Student: The target is the zinc ribbon domain-containing protein from Anaerotignum sp. MB30-C6.

Target sequence: MARYIDADIAEKSLRQYAEQKHANGEIELANGILKAVCKLRTLPSADVKEVVRGGWIEHINSYENYCECSRCGYIPDSPLDETNFCPNCGAGMGVE

Starting minibinder: SSEDAAANQDLIDFFKDEGNELIAQGDKDPDDVASFKESVETAERMIRSGVASNAEIFAAILKILDALLALP

The two are predicted to dock like this:
């Protein structure tokens, strides 16, 4: 199974690590880390989509019995069908 | 020290090689190319001066990396 990372987050983390090592006198290690940051940019980017977050808004009372996606307003056939992702817009419903 | 200066120049040379390869592609913003070349010149001038600290030179080298990463 392929794993994906956010290249911008990885770059920032590695740069901070290199700065820490440089300040501690580990110059060769710091330089090697920065070379790796540069090489990270030569890797091809994956075509992935960022997960959009949402939630199920419940209208369950004496007069109403449905739920809807907070992002797009989709109403499943049953309010018991509060899935981990909205089937209409793909929003993640509180799952990490 | 002479070992520190060599290590700093080695890293700069690595970034120069990477940046010059990207520039040779011919599709870069001229302002970004100029910023990259200026950042390299600044860092190399610090090394030649003999009075810049390793921390100052490293900060200048980080600016080279910033300019390099802005080229794509």
């Amino acid at each position: 199974m392929a794993r994906y990372i956010d290249a911008d987050i990885a770059e920032k983390s590695l740069r901070q690590y290199a700065e820490q090592k440089h300040a501690n006198g580990e110059i060769e290690l710091a330089n090697g880390i920065l070379k790796a940051v540069c090489k990270l940019r030569t890797l091809p980017s994956a075509d992935v989509k960022e997960v959009v977050r949402g939630g199920w808004i419940e209208h369950i009372n004496s007069y109403e019995n449905y739920c809807e996606c907070s992002r797009c307003g989709y109403i499943p056939d049953s309010p018991l069908d509060e899935t981990n992702f909205c089937p209409n817009c793909g929003a993640g419903m509180g799952v990490e | 020290s002479s070992e520190d200066a060599a290590a700093n120049q080695d890293l700069i040379d690595f970034f120069k090689d990477e940046g010059n390869e990207l520039i040779a592609q011919g599709d870069k913003d001229p302002d970004d190319v100029a910023s990259f070349k200026e950042s390299v010149e600044t860092a190399e001038r610090m090394i030649r001066s003999g009075v810049a600290s390793n921390a100052e030179i490293f900060a200048a080298i980080l600016k080279i990396l910033d300019a390099l990463l802005a080229l794509p």

Tutor: Every structure and binding effect we discuss is computed rather than measured.

Student: What does the binder mutation L69I do?

Tutor: L69, on helix 3, rests against target R41. The mutation is predicted to be helpful, and this mutant becomes the current lead. Isoleucine keeps that contact, while binder L65 gains one with target C38, so the different branching may help neighboring side chains settle.

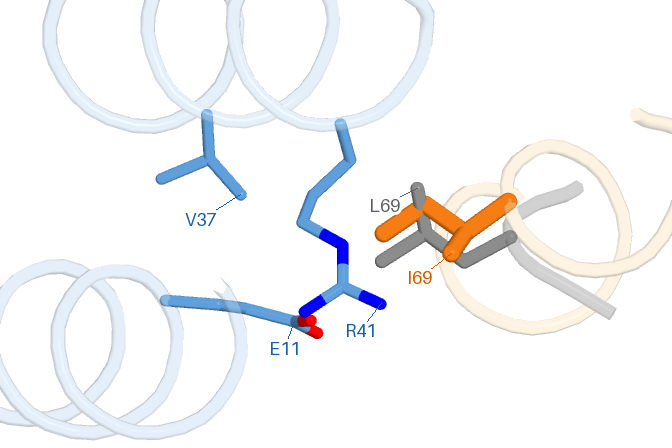
L69I near target E11, V37 and R41, with the old side chain gray, the new one orange and target residues blue. Here and below, any dashes link polar atoms that lie close in one sampled model; the text counts only contacts that most of the models share.

Student: What about E18D, on helix 1?

Tutor: E18 touches target C38 and forms a salt bridge with K39. The modelled interface deteriorates. Aspartate retains both interactions, but binder L68 loses target C38. Perhaps the shorter acid keeps its bridge at the expense of nearby packing.

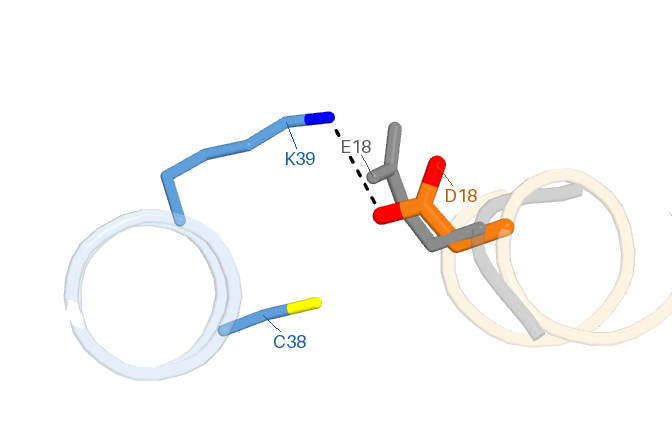
E18D beside target C38 and K39.

Student: And D10A/A24K/S35T?

Tutor: D10 pairs with target K35, while binder A24 and S35 make no steady target contact. The calculation disfavors this mutant. None of the new residues engages the target, and binder A7 loses its backbone hydrogen bond to target N31. The missing salt bridge is a plausible cause, though not an isolated one.

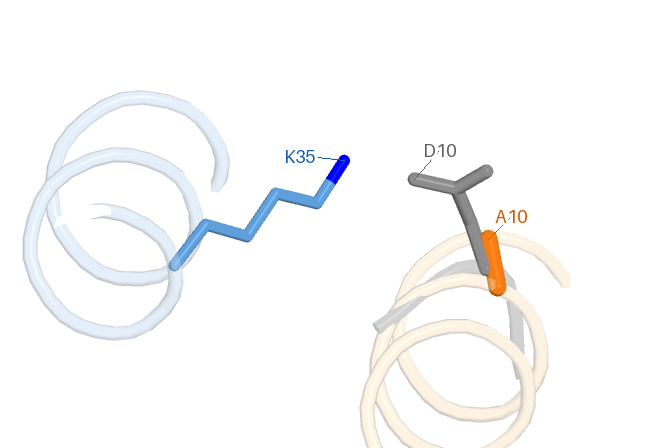
D10A beside target K35.

Student: How does F58V fare?

Tutor: F58, on helix 3, lies against target E19, H22 and L34. This mutant is far inferior by the score. Valine reaches only H22, and new contacts from binder N8 to target N31 and binder N54 to H22 do not compensate. It is probably too small to replace the ring.

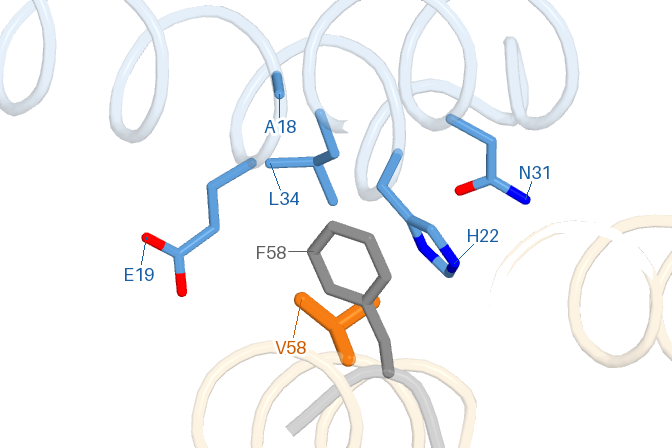
F58V among target A18, E19, H22, N31 and L34.

Student: What happens with F14D/F58L/L68V?

Tutor: F14 covers target K35, C38 and K39, F58 meets E19, H22 and L34, and L68 touches C38. The combination is predicted to be harmful. Aspartate forms a salt bridge with K35 but leaves C38 and K39, leucine loses L34, and valine keeps C38. Reduced nonpolar coverage may be responsible.

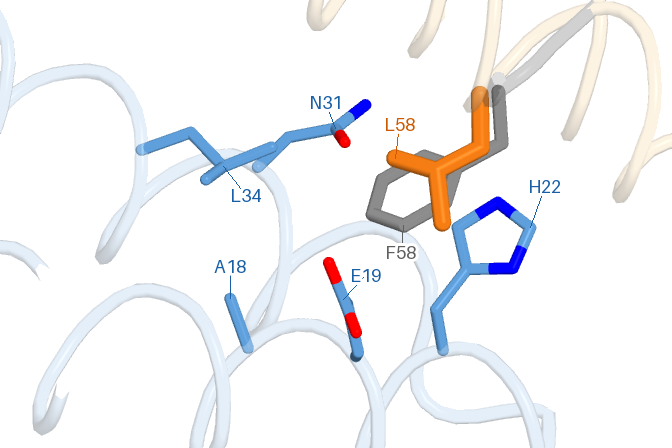
F58L among target A18, E19, H22, N31 and L34.

Student: And E18D/L62F/D66L?

Tutor: E18 contacts target C38 and K39, L62 lies against target E19 and L34, and D66 pairs with target R15 near the like-charged E11. The calculation strongly disfavors this mutant, and no reliable binding arrangement emerges. Crowding and a lost salt bridge could add to the cost of E18D.

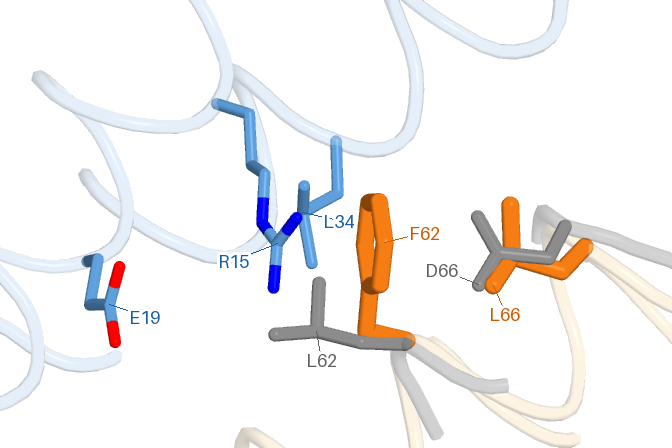
L62F and D66L with target R15, E19 and L34.

Student: What does L65V/D66Y do?

Tutor: L65 nestles against target V37 and C38, and D66 bridges to target R15. The pair is predicted to be very harmful. The binder cannot be placed confidently, so shorter nonpolar reach and a missing negative charge are only possible explanations.

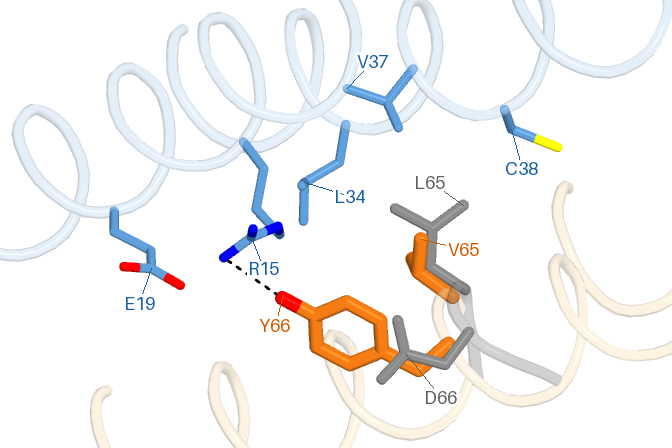
L65V and D66Y with target R15, E19, L34, V37 and C38.

Student: How about F14Q/L22Q/D66Y?

Tutor: F14 spans target K35, C38 and K39, binder L22 grazes target T42, and D66 pairs with target R15. This mutant is far inferior by the score, with no dependable placement. Each mutant that removes the charge at binder position 66 has this problem, although none changes that position alone.

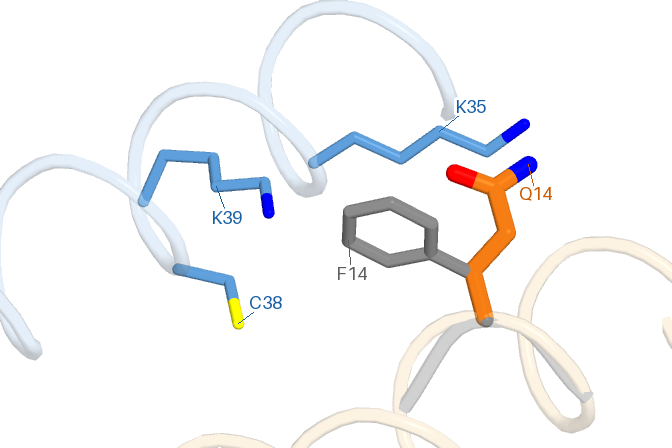
F14Q laid onto the earlier design's pose, with target K35, C38 and K39.

Student: What about E3R/A55S/F58Y?

Tutor: E3 has no steady target partner, A55 brushes target H22, and F58 contacts target E19, H22 and L34. The modelled interface improves, making this the current lead. Arginine forms a salt bridge with target E28, serine still brushes H22, and tyrosine keeps H22 and L34, though both it and binder L62 lose E19. The new charge pair may explain the gain, but the mutations are not separated.

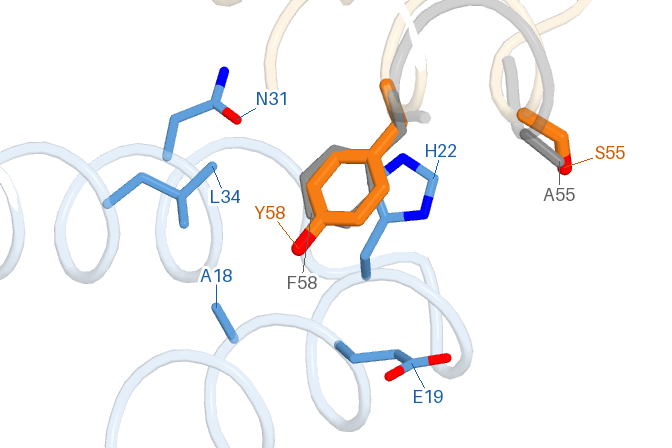
F58Y and A55S near target A18, E19, H22, N31 and L34.

Student: And R3H/L62V/L65M?

Tutor: R3 pairs with target E28, L62 touches target L34, and L65 meets target R15, V37 and C38. This mutant is strongly disfavored by the calculation. Histidine loses the bridge, valine only skims R15 and L34, and methionine trades C38 for L34. Both charge pairing and fit probably suffer.

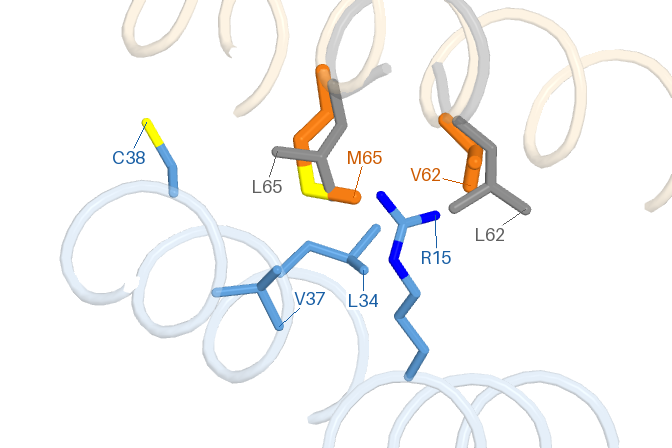
L65M and L62V near target R15, L34, V37 and C38.

Student: How does L11I/E18M/L68G compare?

Tutor: Binder L11 sits against target N31, L34 and K35, while E18 bridges to target K39 and, like L68, touches C38. The mutant is inferior by the score. Isoleucine keeps its partners, methionine retains only C38, glycine loses contact, and binder L65 leaves target R15. These losses plausibly matter more than the altered branching.

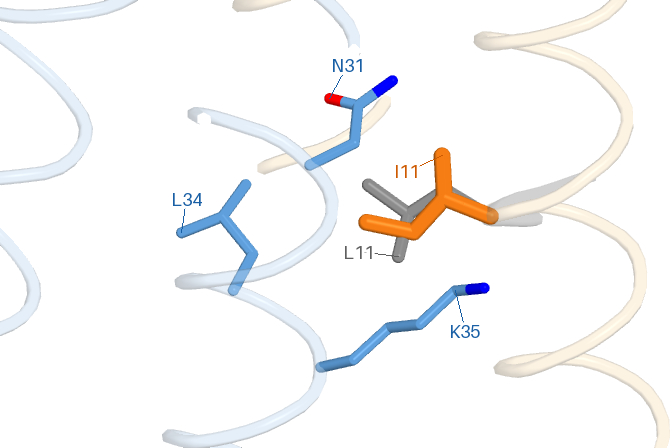
L11I against target N31, L34 and K35.

Student: What does F14L do alone?

Tutor: F14 lies across target K35, C38 and K39. The modelled interface deteriorates sharply. Leucine holds only K35, binder E18 loses its bridge to K39, and binder L68 loses C38, although Y58 gains target E19. The broad ring seems to support neighboring contacts in a way that hydrophobicity alone cannot.

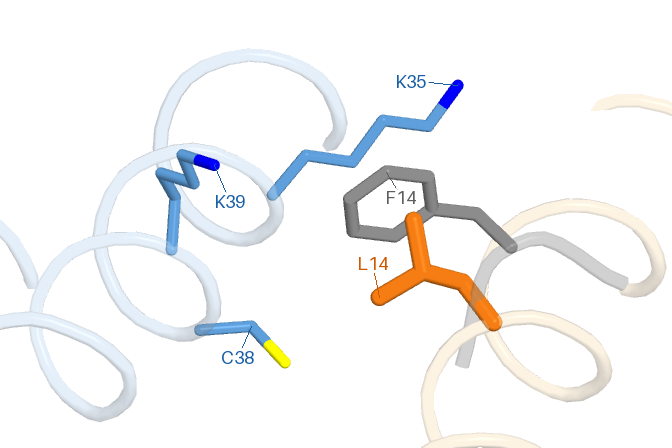
F14L beside target K35, C38 and K39.

Student: And A7Q/N8K/F15G?

Tutor: N8 and the backbone of A7 hydrogen-bond to target N31, and binder F15 contacts target L34 and C38. The set is predicted to be very harmful, leaving no trustworthy model of the complex. Glycine removes a ring and may loosen helix 1, while the longer side chains could disturb the bonds to N31.

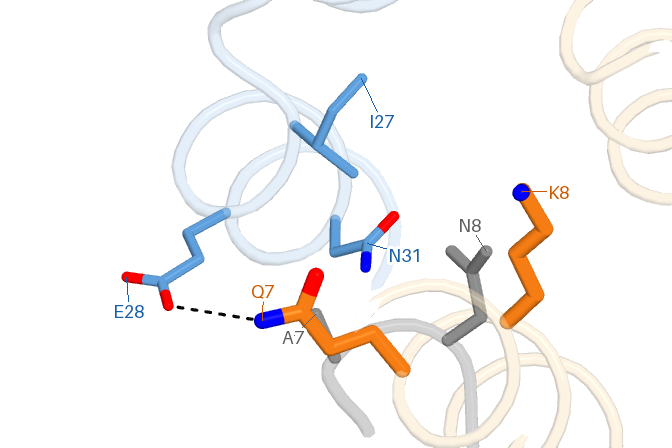
A7Q and N8K with target I27, E28 and N31.

Student: What happens with L11R/D66E/I69M?

Tutor: Binder L11 meets target N31, L34 and K35, D66 pairs with target R15, and I69 touches target R41. The calculation heavily disfavors this mutant. The binder sits differently, with arginine against target H22, methionine against C38 and glutamate just grazing C38. A charge in the former leucine site may drive the shift.

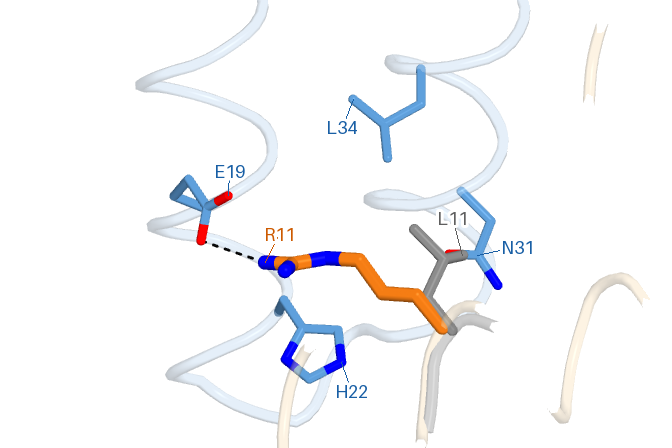
L11R near target E19, H22, N31 and L34, with the old binder laid onto the mutant's pose.

Student: How about F14E?

Tutor: F14 rests on target C38 and the flanking K35 and K39. The mutant is far inferior by the score. Glutamate contacts only K35, forming a salt bridge, while binder E18 loses its own bridge and L68 leaves C38. Lysines have long nonpolar stems, which here apparently suit a ring better than an acid.

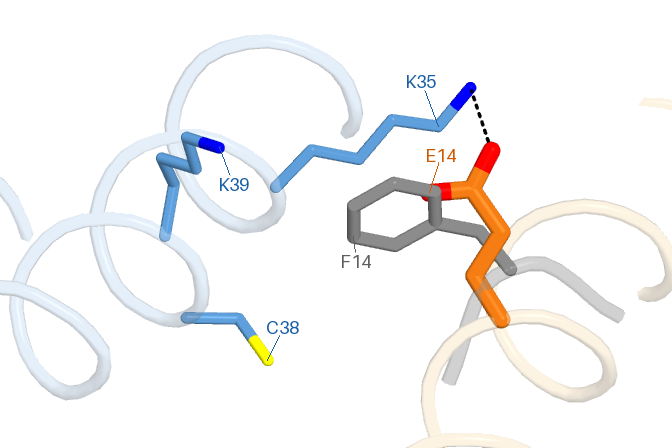
F14E beside target K35, C38 and K39.

Student: And Y58H/L68I?

Tutor: Y58 touches target H22 and L34, and L68 touches target C38. This mutant is favored by the calculation and becomes the current lead. Histidine gives up L34 but keeps H22, and it lies against target E19 and hydrogen-bonds to it. Isoleucine retains C38. A polar ring may suit this polar patch, though either mutation could contribute.

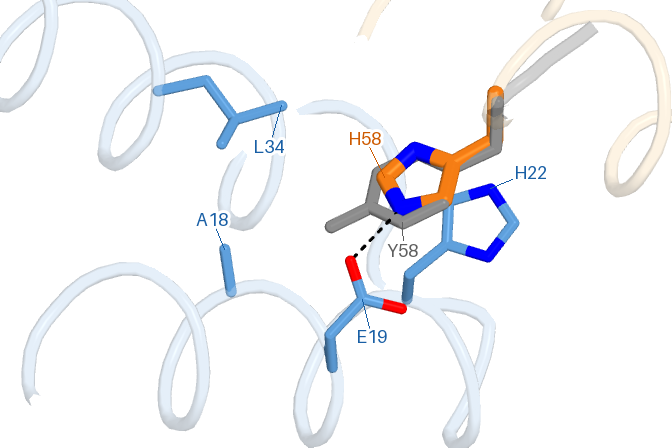
Y58H among target A18, E19, H22 and L34.

Student: What does R3I/F14Y/I68F do?

Tutor: R3 bridges to target E28, F14 covers target K35, C38 and K39, and I68 meets C38. The modelled interface deteriorates greatly. The E28 bridge disappears, and both tyrosine and binder E18 lose K39, while F68 keeps C38. The broken charge pairs probably contribute, but no single mutation can be blamed.

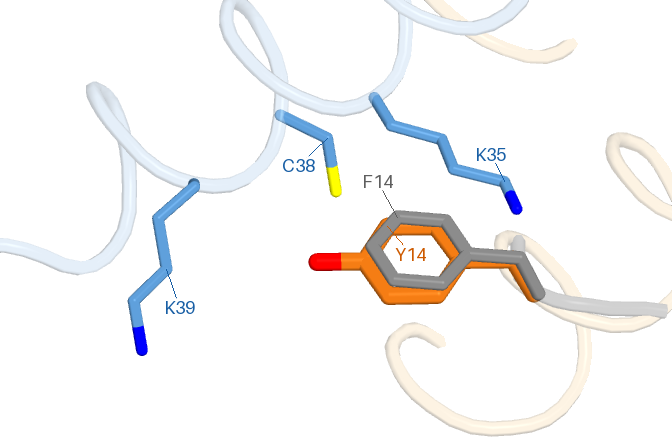
F14Y beside target K35, C38 and K39.

Student: Which design is best overall?

Tutor: The current lead, E3R/A55S/F58H/L68I/L69I, which is far superior to the start by the score and has a confidently predicted interface.

Its sequence is: SSRDAAANQDLIDFFKDEGNELIAQGDKDPDDVASFKESVETAERMIRSGVASNSEIHAAILKILDAIIALP

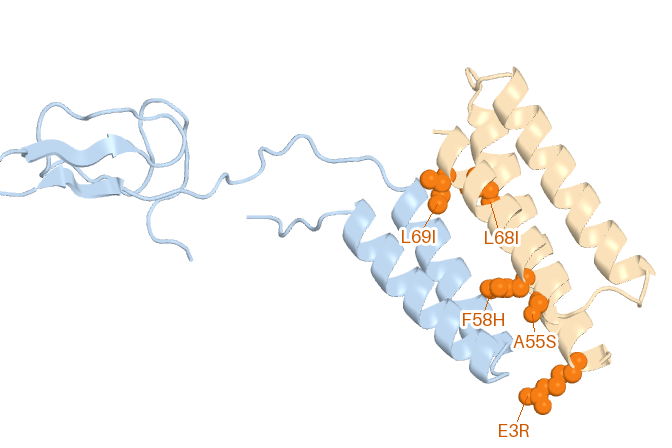
The final complex, with the target pale blue, the binder pale orange and side chains that differ from the start as orange spheres.

Student: So what does this target want from a binder?

Tutor: The predictions favor a nonpolar center over target L34, V37 and C38, supplied by binder L11, F14 and F15 on helix 1 and L62, L65 and I68 on helix 3. Single mutations give the clearest evidence, supporting phenylalanine at binder position 14, glutamate over aspartate at 18, a ring over valine at 58, and isoleucine at 69 against target R41.

Around that center, they favor salt bridges from binder R3, D10, E18 and D66 to target E28, K35, K39 and R15, respectively, plus hydrogen bonds from binder A7 and N8 to target N31 and from binder H58 to target E19. Much of this rests on combined mutations. The predictions argue against shrinking the central side chains, placing charges among them, or giving up the surrounding salt bridges.